# Antibody side chains at the surface of a SUI1 homolog

The target was protein translation factor SUI1 homolog from a Candidatus Lokiarchaeota archaeon: MSICPKCSLPKELCVCGDIEQEESQIKIRVVKRKYGRVVTLIEGLETGVMKDIVNKLKTKCACGGTNKKDHLELQGDHRHVAKDFLIHTGYSEDKILVQ

The starting binder was an antibody Fv: VH: QVQLQQSGAELVKPGASVKLSCKASGYTFTSYYMYWVKQRPGQGLEWIGEILPGDGDTNFNEKFKSKATLTVDKSSSTAYMQLSSLTSEDSAVYYCTRRGMRKYWGQGTLVTVSA VL: DIQMTQSPASLSVSVGETVTITCRASENIEGLLAWYQQKQGKSPQLLVYAANSLNDGVPSRFSGSGSGTQYSLKINSLQSEDFGSYYCQHSKDDPLTFGGGTKLEIK

Folding the sequences together gives this model.
């Protein structure tokens, strides 16, 4: 079983080639919820990798999070940690918009 | 290039079933949900449901849960939707779509239910 | 299920005019909204995601805006290739419901 050195997924699940090919834009932003809580939304990721990405981000940020399939949710404001993580995963920095 | 090639038009009788296919190429088939959309002539779009080919996980719009069955064949990178107990309400164009930021769509399959 | 109410249902305009199409969601969808263009006989094509982010290759005359429950697609300086139907779709929760559509016709 080989692991992709860039994204750390098993090679049969790795989508790094798809990411490079598709020129997708990613949006990382916060929304306010009840009682002044904030949630980080990450949109534009490929659905097949979101489960693993959300799990790694939850660990890295020590926060709750949910895969909603068209976007990820992280409890709290983790915009910059998420951006840095996605750059390490292989997303181009100029395709990531932080708001 | 991502491509979704759908099967040809179907003319079927009420009460029958039909199985539509969507052959995928140009991406990692097992890693992306494939969902299906219904469009009746001159009308809007309805999300039917989806399947993740890697593990067979499905989710449906409750309206279509008893109408549609979703399967895949991983060896041929092909997704299938079977529509059962057909009525005139099922006459539509059906699209397959790879779920994700780049929502790649198949060309559509026309299903006509006629006595 | 989240209901999407799109208006107008149809619009007759001339090349060069500016057009605004609106969608209202039955609940706060937090900017998780996409706009599609569908030419006659073709599958829908993504124009805008995340309410206001333009998909790659889409002309800058298209723009999206809105938040909460109210969203708009604006087409500045309409071109002949812009005729067709337009749909919004939310991605807040399953099922992914669409607006009823707007047919854009040449006057």
């Amino acid at each position: 079983m080989s692991i992709c050195p860039k994204c750390s997924l098993p090679k049969e699940l790795c989508v790094c080639g798809d990411i490079e090919q598709e020129e997708s834009q990613i949006k990382i932003r916060v929304v306010k919820r009840k009682y002044g809580r904030v949630v980080t939304l990450i949109e534009g990721l490929e659905t097949g990798v979101m489960k693993d990405i959300v799990n790694k981000l939850k660990t890295k940020c020590a926060c709750g999070g949910t895969n909603k399939k068209d976007h990820l949710e992280l409890q709290g404001d983790h915009r910059h940690v998420a951006k840095d993580f996605l750059i390490h995963t292989g997303y181009s920095e100029d395709k990531i918009l932080v708001q | 290039q991502v491509q979704l090639q759908q099967s040809g038009a179907e003319l079927v009788k009420p009460g029958a079933s039909v199985k539509l296919s969507c052959k995928a190429s140009g991406y990692t088939f097992t890693s992306y949900y494939m969902y299906w959309v219904k469009q009746r002539p001159g009308q809007g779009l309805e999300w039917i449901g989806e399947i993740l080919p890697g593990d067979g996980d499905t989710n449906f719009n409750e309206k279509f849960k008893s109408k549609a069955t979703l399967t895949v064949d991983k060896s041929s990178s092909t997704a299938y939707m079977q529509l059962s107990s057909l009525t005139s309400e099922d006459s539509a164009v059906y699209y397959c779509t790879r779920r994700g930021m780049r929502k790649y769509w198949g060309q559509g399959t026309l299903v006509t239910v006629s006595a | 299920d989240i209901q999407m109410t799109q208006s107008p249902a149809s619009l007759s305009v001339s090349v060069g005019e500016t057009v605004t199409i609106t969608c209202r969601a039955s609940e706060n969808i937090e900017g998780l909204l996409a706009w599609y263009q569908q030419k006659q006989g073709k599958s829908p094509q993504l124009l805008v995601y995340a309410a206001n982010s333009l998909n790659d290759g889409v002309p800058s005359r298209f723009s999206g805006s809105g938040s909460g429950t109210q969203y708009s697609l604006k087409i500045n300086s309409l071109q002949s290739e812009d005729f067709g139907s337009y749909y919004c779709q939310h991605s807040k929760d399953d099922p992914l419901t669409f607006g009823g559509g707007t047919k854009l016709e040449i006057k």

The site was rich in charge. The heavy chain faced the target's acidic D18, E22 and E46 and the helical T47 and G48. The light chain lay across strands bearing K27, R33 and E43, and both chains reached the K68–H71 loop. Numbering is sequential along each chain.

All structures and binding effects here are computed predictions, not experimental findings. Each round was compared with the template, the best design up to then.

## The heavy-chain loops

Round 1 tried heavy-chain S31→R. The serine had hydrogen-bonded to the backbone of target L13 and G48. Predicted binding was reduced, and the variant had no reliable pose, so the cause remained unclear.

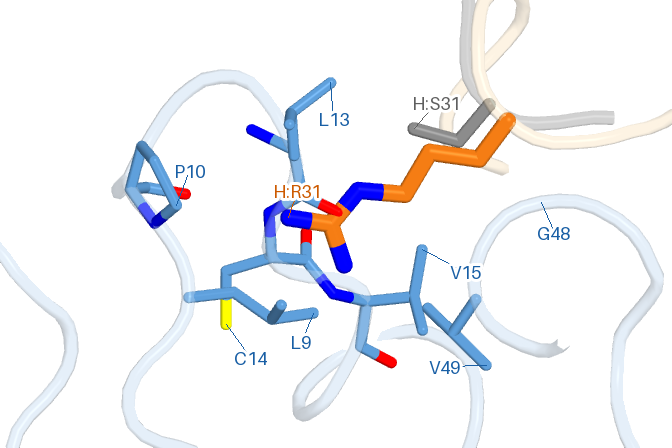
Heavy-chain S31→R near target L13 and G48, with the old side chain gray, the new one orange and the target blue. Here and below, any dashes link polar atoms that lie close in one sampled model; the text follows the consensus of the predictions, so the two can differ.

Round 2 combined heavy-chain S31→P, R99→E and R102→Y. Besides the serine's bonds, these positions had supplied a salt bridge from R99 to target D70 and hydrogen bonds from R102 to the backbone of target E22 and E23. The variant was a poorer predicted binder, with an uncertain pose. Putting a negative charge beside D70 may have contributed.

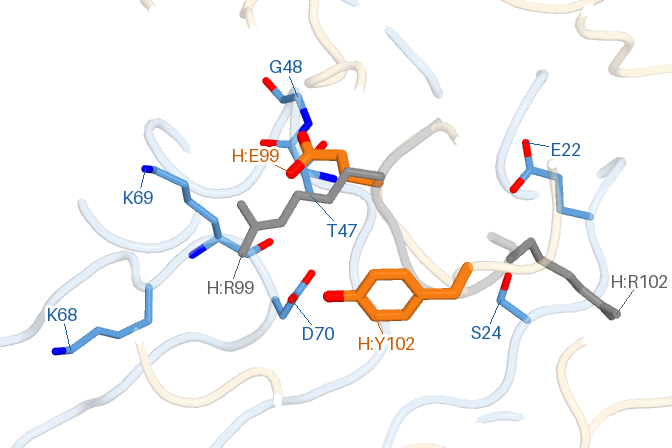
Heavy-chain R99→E and R102→Y with target E22, K69 and D70.

Round 3 brought heavy-chain T30→H and Y32→V with light-chain N52→D. T30 had grazed target E12, Y32 had rested on V15, D18 and E46, and N52 had hydrogen-bonded to K27. This set came out behind in the prediction and could not be placed reliably. Valine probably could not cover the tyrosine's patch, though that replacement was never tested alone.

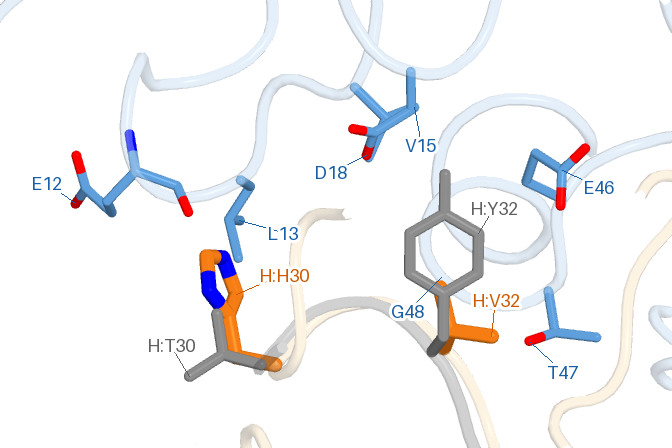
Heavy-chain Y32→V and T30→H with target E12, V15, D18 and E46.

## The light chain and the target's strands

Round 4 paired light-chain L32→H and D94→Q. The leucine had sat against target E43 and H71, and the aspartate had formed a salt bridge with K69. The modelled interface deteriorated sharply, leaving no dependable pose. Either the added polarity or the lost charge could have been responsible.

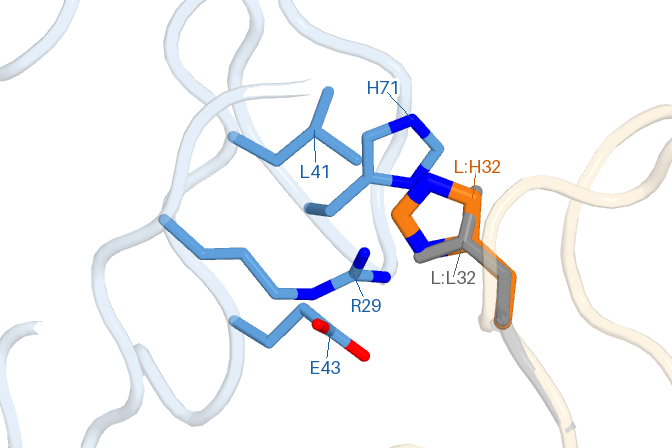
Light-chain L32→H with target L41, E43 and H71.

Round 5 joined heavy-chain S31→Y and M101→L to light-chain L32→F. The old residues had contacted target L13 and G48, G44, and E43 and H71, respectively. Predicted binding was improved, and this became the template. In a shifted pose, Y31 lay on target E46, L101 spread across Q25–K27, E43 and G44, and F32 reached L41 as well. Broader packing seemingly outweighed the loss of heavy-chain T28's bonds to target D18.

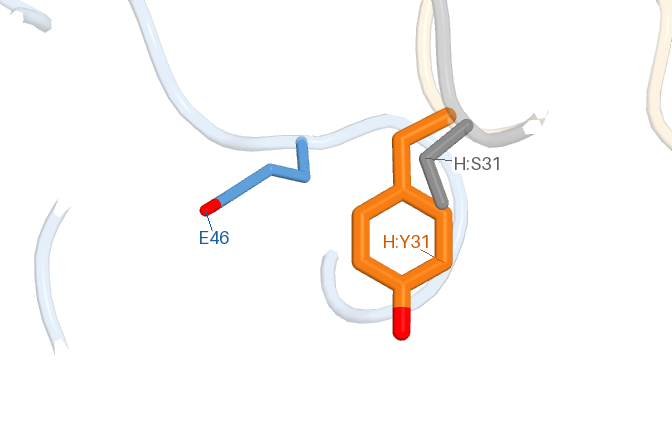
Heavy-chain S31→Y beside target E46.

Round 6 tested heavy-chain Y32→L and light-chain E30→D. The tyrosine had touched target E46, while the glutamate had met R29 and V31 and formed a salt bridge with R33. The result was a much poorer predicted binder without a settled pose. Aspartate kept the charge but perhaps lacked the reach, and the missing ring may also have mattered.

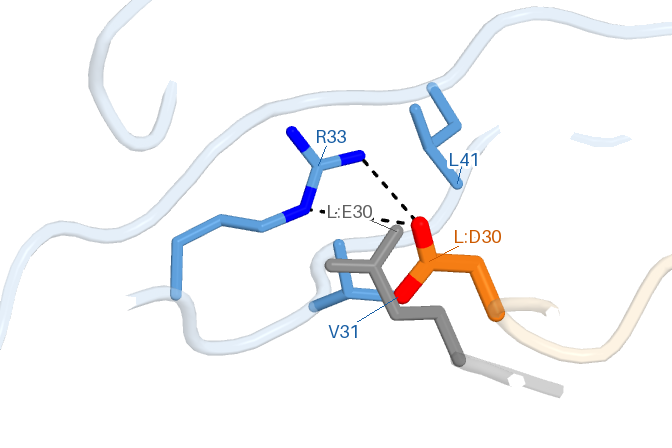
Light-chain E30→D with target V31, R33 and L41.

Round 7 made light-chain E30→Q and F32→K, at the partner of target R33 and the ring covering L41, E43 and H71. Predicted binding was greatly reduced, and the pose was unresolved. Removing an acid and adding a base plausibly suited the nearby target arginines badly.

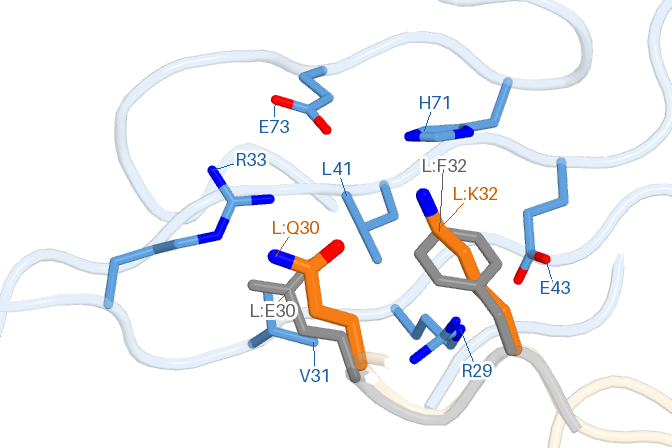
Light-chain F32→K and E30→Q with target R29, R33, L41 and E43.

Round 8 made only light-chain F32→L, returning the residue on target L41, E43 and H71 to its original identity. It came out far behind in the prediction, with no trustworthy pose. This isolated phenylalanine's value in the template, probably because a broad ring covered the strand surface better than leucine.

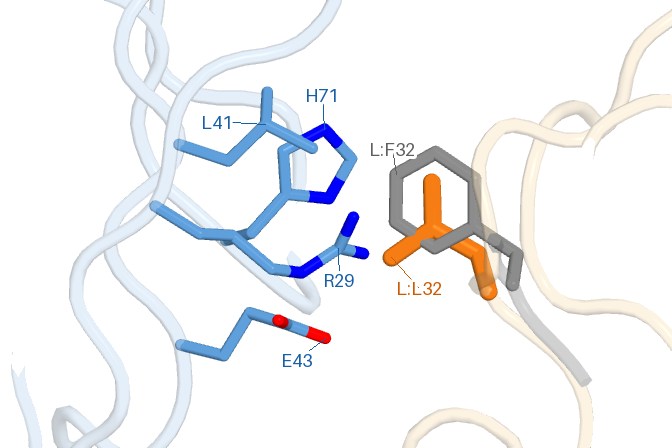
Light-chain F32→L with target L41, E43 and H71.

## Heavy-chain CDR-H1 and CDR-H3

Round 9 introduced heavy-chain Y31→L and R102→S with light-chain S53→G. These residues had touched target E46, Q25 and K27, respectively. The modelled interface deteriorated. L31 settled against target L13 and G48, and bonds to D18 returned, but S102 held no lasting contact and G53 only brushed K27. The losses may have outweighed the gains.

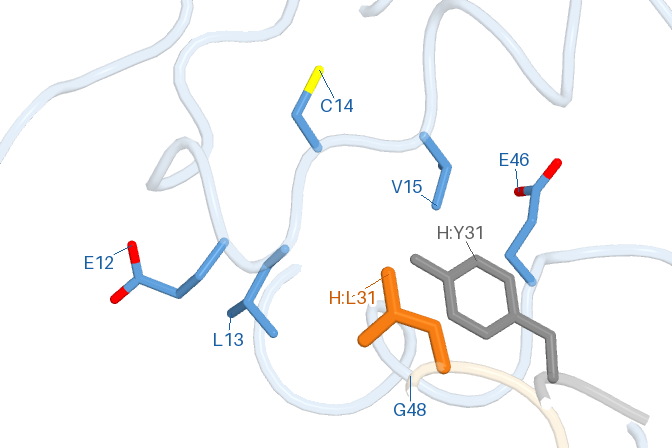
Heavy-chain Y31→L with target L13, E46 and G48.

Round 10 coupled heavy-chain L101→I with light-chain K92→Y. The leucine had covered target Q25–K27, E43 and G44, whereas the lysine had no stable partner. The pair gave a better predicted binder and was carried forward. I101 touched only Q25, E43 and G44, and Y92 made no consistent contact, so the contacts did not explain the gain.

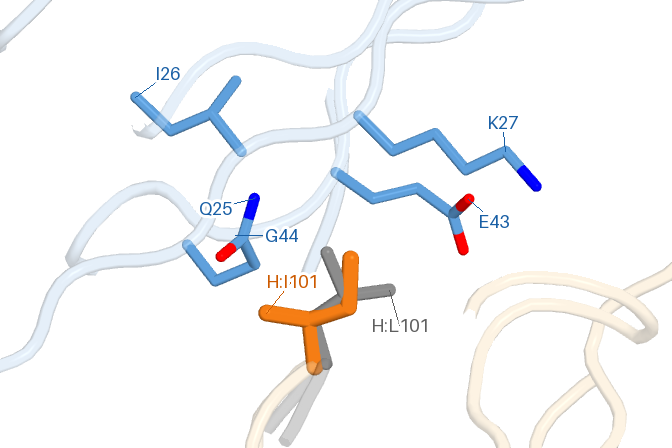
Heavy-chain L101→I with target Q25, K27, E43 and G44.

Round 11 tried heavy-chain Y31→R alone. By then the tyrosine lay on target E46 and G48 and bonded through its backbone to T47. Arginine came out ahead in the prediction and entered the template. The pose shifted, and R31 formed a salt bridge with target E46 while lying against V15 and D18. Its charge likely suited this acidic patch. Since arginine had lost to serine here in round 1, its benefit apparently depended on the intervening replacements.

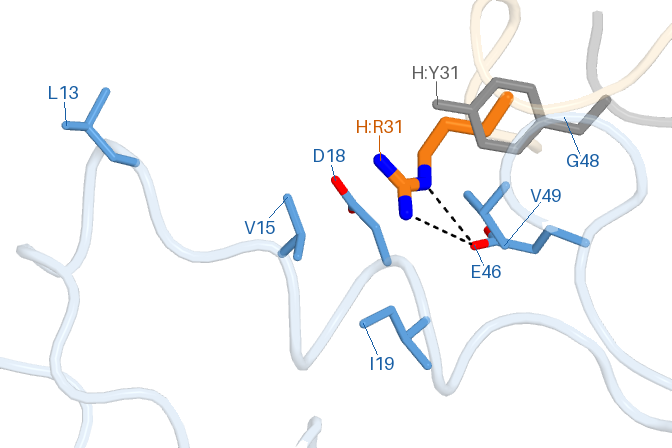
Heavy-chain Y31→R with target V15, D18, E46 and G48.

## Around the target's K68–H71 loop

Round 12 tested light-chain S91→R, where serine had nestled against target D70. Predicted binding was sharply reduced. The arginine did form a salt bridge with D70, but the pose moved, and heavy-chain R31 and Y33 lost their backbone bonds to target G48 and T47. The long side chain may have pushed the antibody out of register.

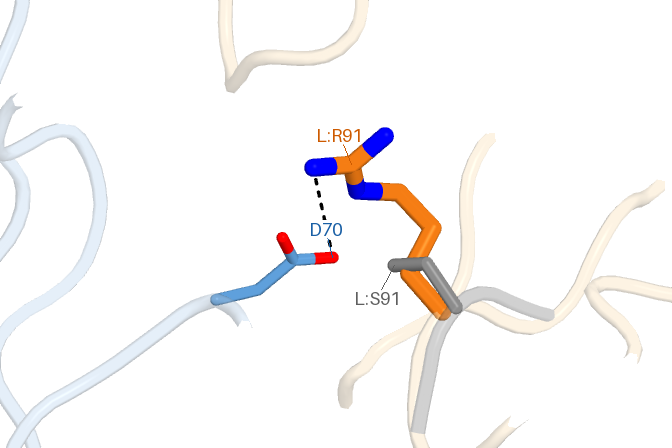
Light-chain S91→R beside target D70.

Round 13 combined heavy-chain G100→A with light-chain S53→N and D93→E. G100 had skimmed target T47 and D70, S53 had skimmed K27, and D93 had formed a salt bridge with K68. The modelled interface improved, and all three were kept. Their own contacts changed little, but new hydrogen bonds linked heavy-chain T28 to target E20, heavy-chain R99 to K69's backbone, and light-chain S91 to D70. A subtly better fit may have been responsible.

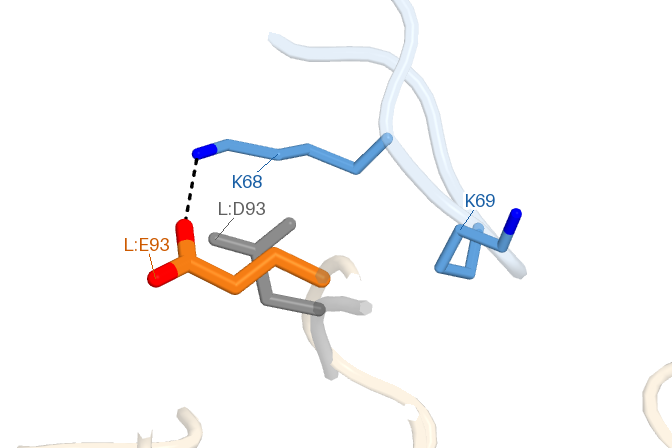
Light-chain D93→E with target K68 and K69.

Round 14 made heavy-chain Y33→I, N59→G and K103→F. Y33 had lain on target T47 and G48, N59 had grazed K69, and K103 had formed a salt bridge with D70. This variant fell far behind in the prediction. I33 kept the backbone bond to T47 but left G48, G59 had no regular partner, and F103 scarcely reached D70. The lost salt bridge was one plausible cause.

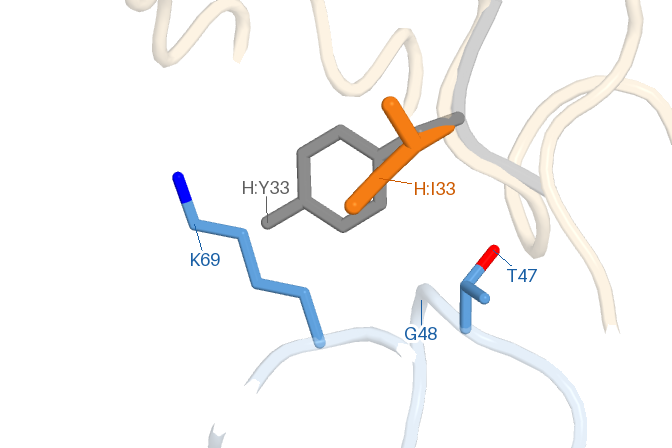
Heavy-chain Y33→I with target T47, G48 and K69.

Round 15 tried heavy-chain Y33→F with light-chain F32→Y and A50→W. The old residues had met target T47 and G48, E43 and H71, and, faintly, E43, respectively. It was a poorer predicted binder. F33 preserved its contacts, while Y32 and W50 added hydrogen bonds to target E43 and D70. However, heavy-chain K103 lost its salt bridge to D70 and light-chain E30 its bond to R29, suggesting that the added bulk displaced useful contacts.

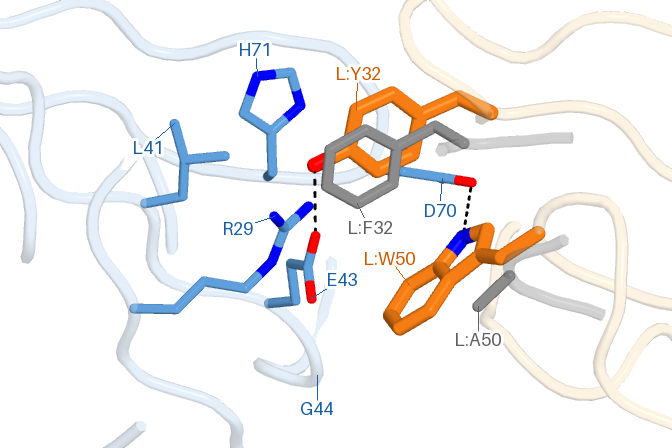
Light-chain F32→Y and A50→W with target E43, D70 and H71.

## What this target wants

The best design came from round 13 and was a far better predicted binder than the start: VH: QVQLQQSGAELVKPGASVKLSCKASGYTFTRYYMYWVKQRPGQGLEWIGEILPGDGDTNFNEKFKSKATLTVDKSSSTAYMQLSSLTSEDSAVYYCTRRAIRKYWGQGTLVTVSA VL: DIQMTQSPASLSVSVGETVTITCRASENIEGFLAWYQQKQGKSPQLLVYAANNLNDGVPSRFSGSGSGTQYSLKINSLQSEDFGSYYCQHSYEDPLTFGGGTKLEIK

It carried heavy-chain R31, A100 and I101 and light-chain F32, N53, Y92 and E93. In its confidently modelled complex, Y92 hydrogen-bonded to target R33 and E73 and rested on K68 and H71.

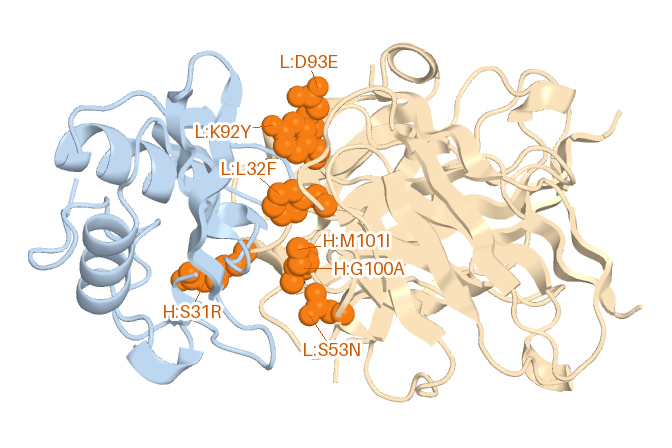
The final complex, with the target pale blue, the binder pale orange and the side chains that differ from the start as orange spheres.

The predictions favored complementary charges. Heavy-chain R31, R98 and K103 met target E46, E22 and D70. Light-chain E30 and E93 met target R33 and K68, while heavy-chain E50 and light-chain D94 shared K69. They also favored rings at heavy-chain 32 and 33, along target E46–G48, and phenylalanine at light-chain 32, over E43 and H71. Single replacements supported only light-chain F32, a small residue at light-chain 91 and, in the later template, heavy-chain R31.

The predictions argued against shrinking those rings, altering light-chain E30 and crowding target D70, although much of that evidence came from combined replacements. An extra salt bridge or hydrogen bond did not pay off in the variants that lost established contacts along with it.